A nanobody against a DUF4183 domain-containing protein

An isoleucine on a strand of our target, a DUF4183 domain-containing protein, offers a hydrophobic foothold right beside a charged loop. That is where our nanobody sits. The structures here are modeled, so take every effect on binding as a prediction rather than a measurement.

Here is the target: MAYVKDYDLYIRQKVGPSLPGTGLGNVTLEILGGADGINKIFQLSAPANFLQLYKNGLFMTPGPDYDYVFDGSTITFNEPPGAGAVITALCWRV

And here is the starting nanobody: DVQLQASGGGSVQAGGSLRLSCVASQNISDLKQSGWYRQVPGSQRERVALIADDSTNYAGSVEGRFTISRDNAKNSIYLQMNNLKPEDSAVYYCRAFYSTLYWGQGTQVTVSS

Predicted starting complex, target first:
């Protein structure tokens, strides 16, 4: 799985549909620390245009009435993830 | 549409304290995130402190010295700044986020050595 455009297509087939197109940007995956059952606020290492967020492998639904909101740099969960939860962000940057 | 009015800036000597206030024109109880950013001329705005309900997040450079809080009844967000350093000199902006970012006017903080 070693190409930007074909990697996006391959990822959609393996992990589900990607919400946005990426154009010519980079796709990265990072694991976010700070899940302790209290903290709702998580920072990306750098701003991103779009992201898909997973908690313990479960796809999280964006939106103020769903699981989290995202402002381009900061993820804010509506309910704090439990201690030891693995928060994975798949980010698109153009 | 949310309008934000920041106040409480001023001049203080190193080691001093200031409390910034930000009053929203409308109900802030439904906001997903709010907080404070700061900017020195020629640089990008940087995160200082964020709050979402009882969850707080601080830049490393201010952790332990600054405290963010909010009072939903007064539609206000506060930043208590203790043990101020000259490096903290900047224009401080409050902001609010639900699905759109709203920024307040800045308030100048100047810390002299």
């Amino acid at each position: 799985m070693a190409y930007v455009k074909d990697y996006d297509l391959y990822i959609r087939q393996k992990v589900g549909p990607s919400l946005p197109g990426t154009g010519l940007g980079n796709v990265t995956l990072e694991i976010l620390g700070g899940a302790d059952g209290i903290n709702k606020i998580f920072q990306l290492s750098a701003p991103a245009n779009f992201l898909q967020l997973y908690k313990n492998g479960l796809f999280m639904t964006p939106g103020p009435d769903y699981d989290y909101v995202f402002d381009g740099s900061t993820i804010t969960f509506n309910e704090p993830p439990g201690a030891g939860a693995v928060i994975t962000a798949l980010c698109w940057r153009v | 549409d949310v309008q934000l009015q920041a106040s409480g800036g001023g001049s203080v000597q190193a080691g001093g304290s200031l409390r910034l206030s930000c009053v929203a024109s409308q109900n802030i109880s439904d906001l997903k995130q709010s907080g404070w950013y700061r900017q020195v001329p020629g640089s990008q705005r940087e995160r200082v402190a964020l709050i979402a309900d009882d969850s707080t997040n601080y830049a490393g450079s201010v952790e332990g010295r600054f405290t963010i809080s909010r009072d939903n009844a007064k539609n206000s967000i506060y930043l208590q700044m203790n043990n101020l350093k000259p490096e903290d000199s900047a224009v401080y902006y409050c902001r609010a986020f639900y699905s759109t970012l709203y920024w307040g006017q800045g308030t100048q903080v100047t810390v002299s050595s």

Numbering runs sequentially along each chain, with no antibody scheme. That isoleucine is target I41, and the binder's CDR2 gathers around it. CDR1 reaches target P64, V69 and T76, while CDR3 lies along target V69, F70 and D71. The starting design is our running best.

We begin with K32I/A52G/N57L, and predicted affinity falls sharply. Binder K32 hydrogen-bonds to the backbone of target P64, and binder N57 to target Q43, which neither hydrophobic replacement can do. Glycine also removes the methyl resting on target I41. The model cannot place this mutant reliably, so here, as whenever that happens, we infer reasons from the old contacts alone.

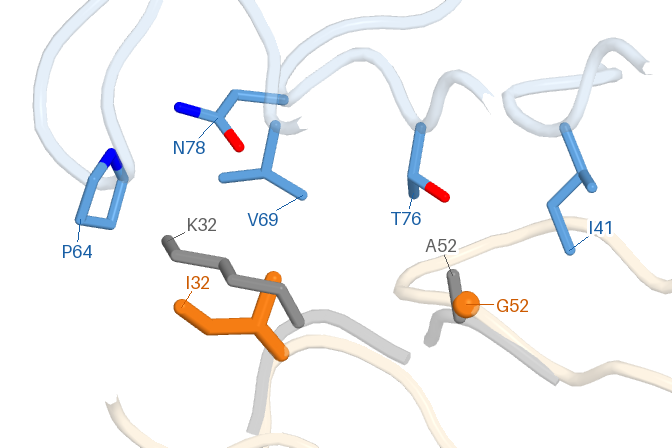
K32I and A52G are overlaid on the earlier pose near target I41, P64 and V69, with old side chains gray, new ones orange and target residues blue. Dashes in these pictures mark polar contacts in a single prediction; the description keeps to bonds found in a majority of the models.

The mutant N57D/R95H/F97I is computed to be strongly unfavorable. In CDR3, R95 forms a salt bridge with target D71, and F97 covers target V69, F70 and D71. No dependable pose emerges, and a short, mostly neutral histidine probably cannot keep that bridge.

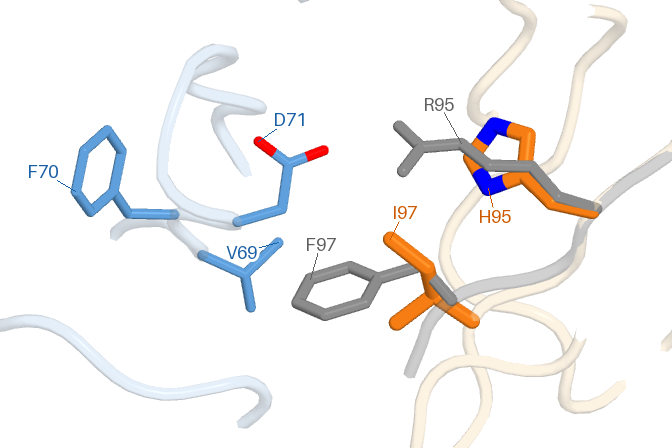
F97I and R95H are overlaid near target V69, F70 and D71.

With L50V/S55R/F97H, the nanobody is far less likely to bind, by the model. Binder L50 leans on target I41 and T74, while binder S55 hydrogen-bonds to target N39 and the K40 backbone. The new placement is uncertain, but valine may fall short and arginine may crowd the loop.

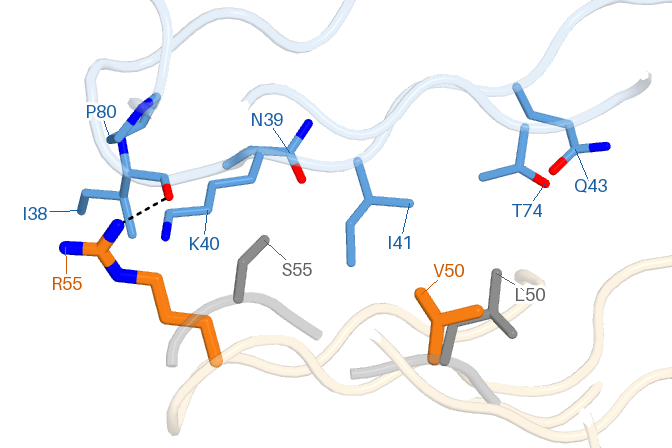
S55R and L50V appear with target N39, K40, I41 and T74.

Next comes D53L/S55G/R95K, for which predicted affinity falls steeply. Leucine cannot reproduce the salt bridge from binder D53 to target K40, and glycine lacks serine's hydroxyl. Lysine keeps a positive charge, yet the complex is left unresolved.

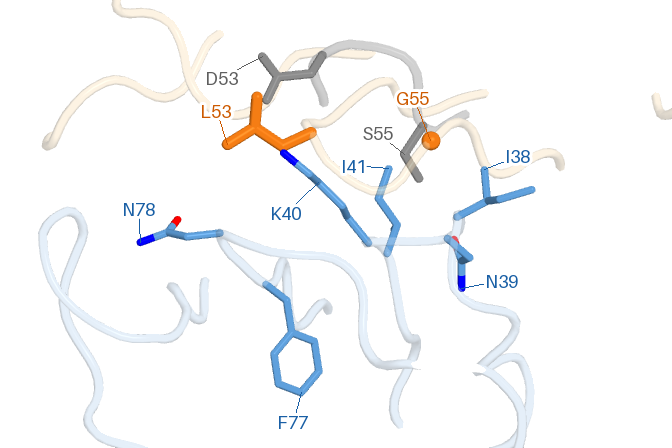
S55G and D53L are overlaid near target N39, K40 and I41.

T56N/R95E/F97Q is predicted to weaken binding greatly. Binder T56 only grazes target N39 and I41, so suspicion falls on CDR3, which loses an aromatic ring and would point an acid at target D71. There is no trustworthy pose to check this against.

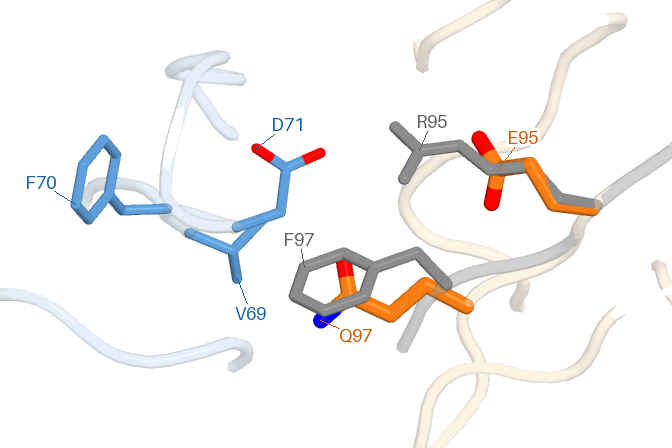
F97Q and R95E are overlaid near target V69, F70 and D71.

Now take Q33V/F97R, which is computed to be unfavorable. Valine cannot make the hydrogen bond from binder Q33 to target T76, and arginine replaces the ring lying over target V69. Where the new side chains settle is unclear.

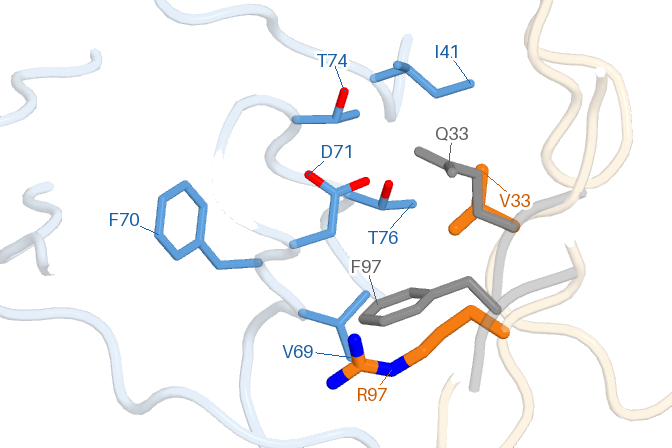
F97R and Q33V appear with target V69, F70, D71 and T76.

For L50Y/S55R/F97V, predicted affinity falls a long way. The model finds no convincing arrangement, perhaps because CDR2 gains bulk against target K40 and I41 while CDR3 loses reach.

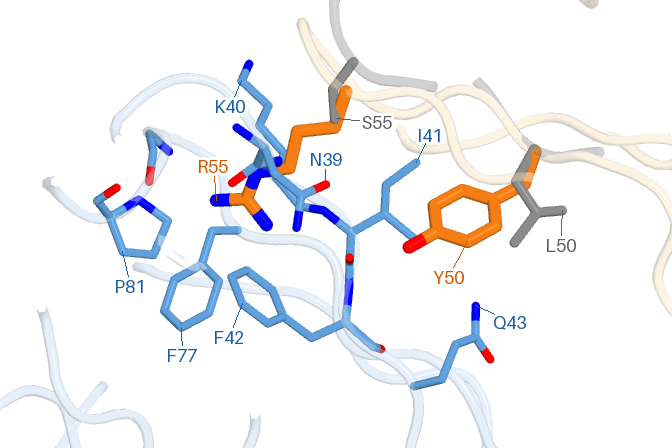
S55R and L50Y are overlaid near target N39, K40, I41 and Q43.

S55P/F97Y leaves the nanobody much less likely to bind, by the model. Proline removes serine's hydrogen-bond donors beside target N39 and K40 and constrains the backbone. Tyrosine adds only a hydroxyl, but with the pose in doubt we cannot clear either replacement.

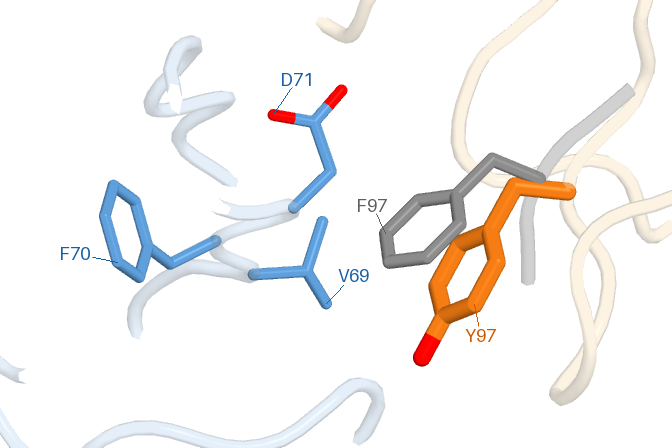
F97Y is overlaid near target V69, F70 and D71.

With S99Y/L101I, predicted affinity rises sharply. Neither of the original CDR3 residues holds a steady contact. Now binder Y99 rests against target P64 and D65 and hydrogen-bonds to D65, while binder I101 touches target D71. Tyrosine seems to suit this loop, offering a ring to the proline and a hydroxyl to the acid, though the credit belongs to the pair. Both replacements carry forward into the running best.

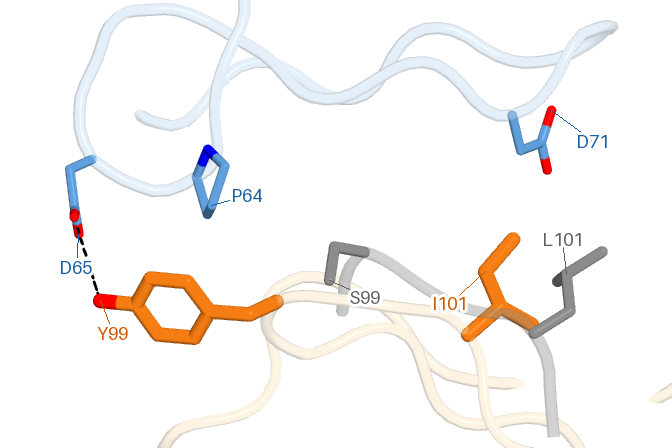
S99Y and L101I appear with target P64, D65 and D71.

On this background we revisit Q33V/F97R, and it is predicted to weaken binding. Binder V33 still touches target T76, but the hydrogen bond is gone. Binder R97 keeps target V69 and hydrogen-bonds to the F70 backbone, giving up the ring's broader coverage. Binder Y99 also stops nestling against target D65. Those losses apparently outweigh the new bond.

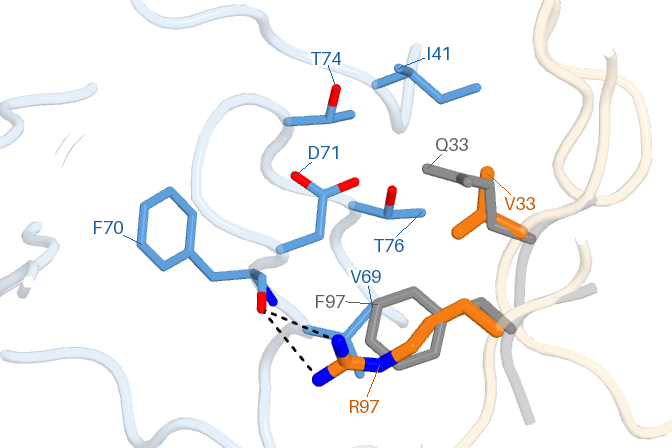
F97R and Q33V are shown beside target V69, F70, D71 and T76.

D53G/F97R/T100E is computed to be unfavorable. Binder R97 makes the same trade, and Y99 again loses its packing against target D65. Glycine surrenders the salt bridge and merely brushes target K40, while binder E100, like the threonine before it, finds no lasting partner.

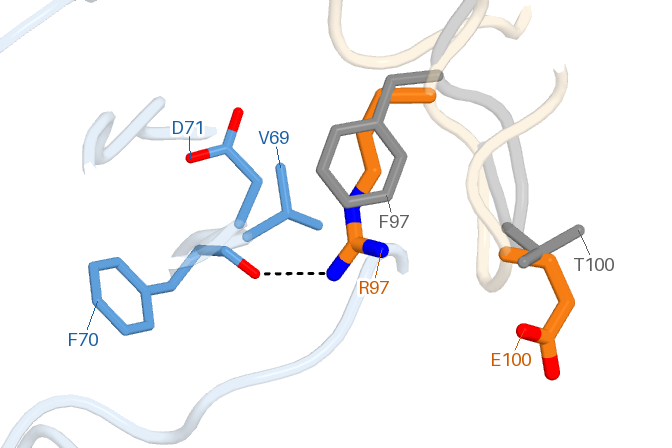
F97R and T100E appear with target V69, F70 and D71.

Under A52D/R95G, predicted affinity falls dramatically. No reliable complex forms in the model. Aspartate would press a charge against hydrophobic target I41, and glycine removes the bridge to target D71, so either could be responsible.

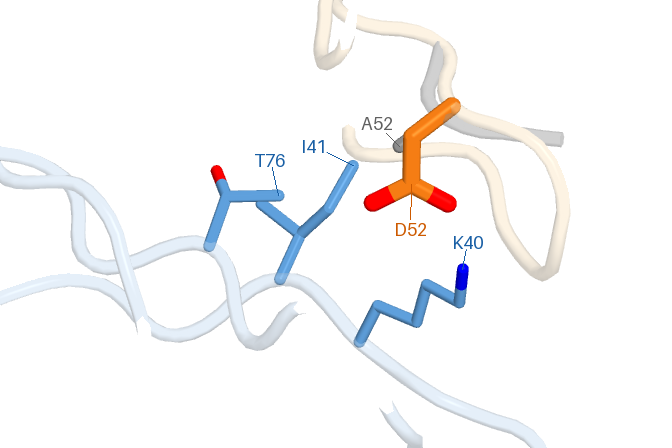
A52D is overlaid near target K40, I41 and T76.

Now consider L31F/Q33V/F97R, which is predicted to strengthen binding. Binder V33 and R97 behave as before, and Y99 again loses its packing against target D65. But binder K32 now reaches target N78, and binder Y98 lies against target P64 and hydrogen-bonds to D65. Q33V/F97R alone loses on this same background, so L31F makes the difference. Yet neither leucine nor phenylalanine at this CDR1 position steadily touches the target, which suggests an indirect effect, perhaps on loop shape. All three replacements join the running best.

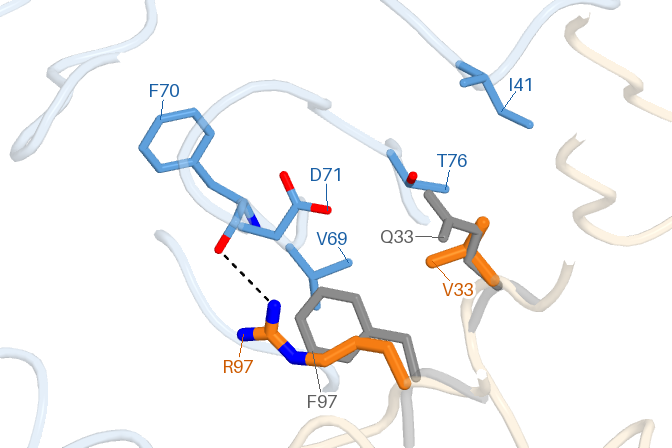
F97R and Q33V appear near target V69, F70 and T76, with the old binder laid onto the new pose.

L50R/S55N/Y99K is far less likely to bind, by the model. Its position on the target is undetermined. Plausibly, arginine is a poor neighbor for target I41, asparagine disturbs serine's fit at target N39 and K40, and lysine cannot supply a ring for target P64.

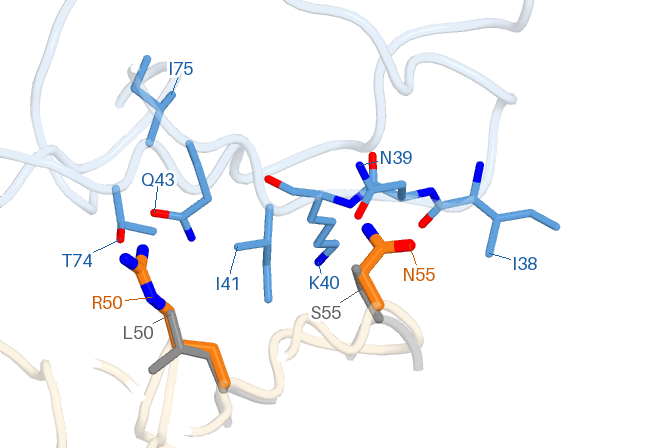
L50R and S55N are overlaid near target N39, K40, I41 and T74.

The pair V33L/N57H is computed to be highly unfavorable. Both side chains grow, one beside target T76 and the other beside target I41 and Q43. Crowding is a reasonable guess, though we have no firm pose to confirm it.

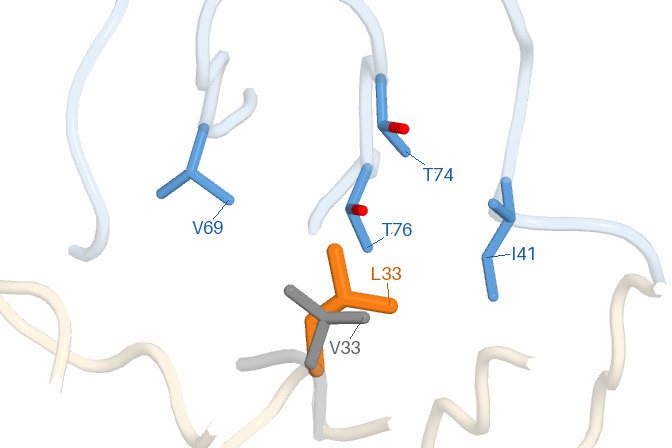
V33L is overlaid near target I41, V69, T74 and T76.

With D53G/R97L, predicted affinity is essentially unchanged. The salt bridge to target K40 dwindles to a glancing touch, and leucine keeps target V69 but loses the bond to the F70 backbone. The contacts do not explain why this costs so little. The running best stands.

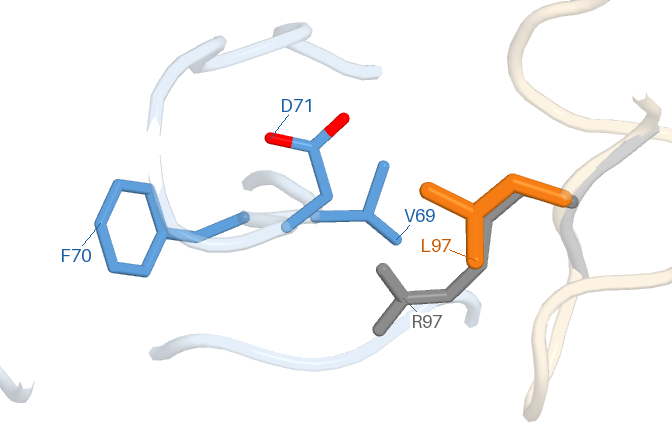
R97L appears with target V69, F70 and D71.

The best design overall therefore carries L31F/Q33V/F97R/S99Y/L101I. Its predicted affinity is far above that of the start, and its interface is modeled with moderate confidence.

Here is its sequence: DVQLQASGGGSVQAGGSLRLSCVASQNISDFKVSGWYRQVPGSQRERVALIADDSTNYAGSVEGRFTISRDNAKNSIYLQMNNLKPEDSAVYYCRARYYTIYWGQGTQVTVSS

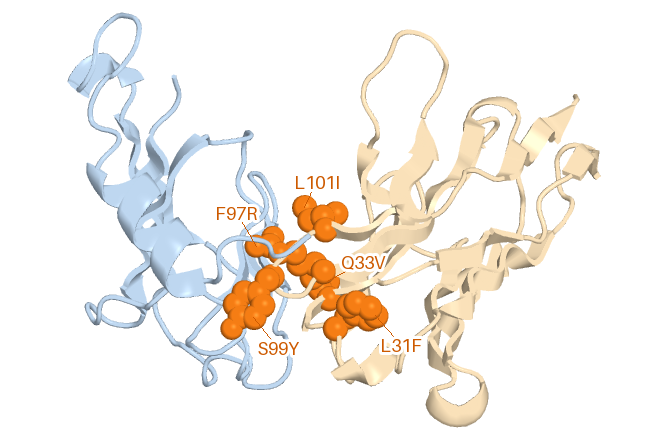
The final complex shows the target in pale blue and the binder in pale orange, with side chains that differ from the start as orange spheres.

So what does this target want? Around target I41, the predictions favor a compact, uncharged surface from binder L50, A52 and N57, with N57 also hydrogen-bonding to target Q43. They favor a small hydrogen-bonding residue, binder S55, at target N39 and K40, along with binder K32 at the target P64 backbone and binder R95 opposite target D71. These preferences are inferred from replacements made in groups.

Both predicted gains bring a CDR3 tyrosine onto target P64 and D65, first binder Y99, accompanied by I101, and then Y98, apparently helped by F31. Binder position 97 seems more flexible, with phenylalanine, arginine and leucine all reaching target V69, and the salt bridge from binder D53 looks dispensable in at least one setting. The predictions argue against charge or extra bulk beside target I41, against disturbing binder S55 or R95, and against taking Q33V/F97R without L31F.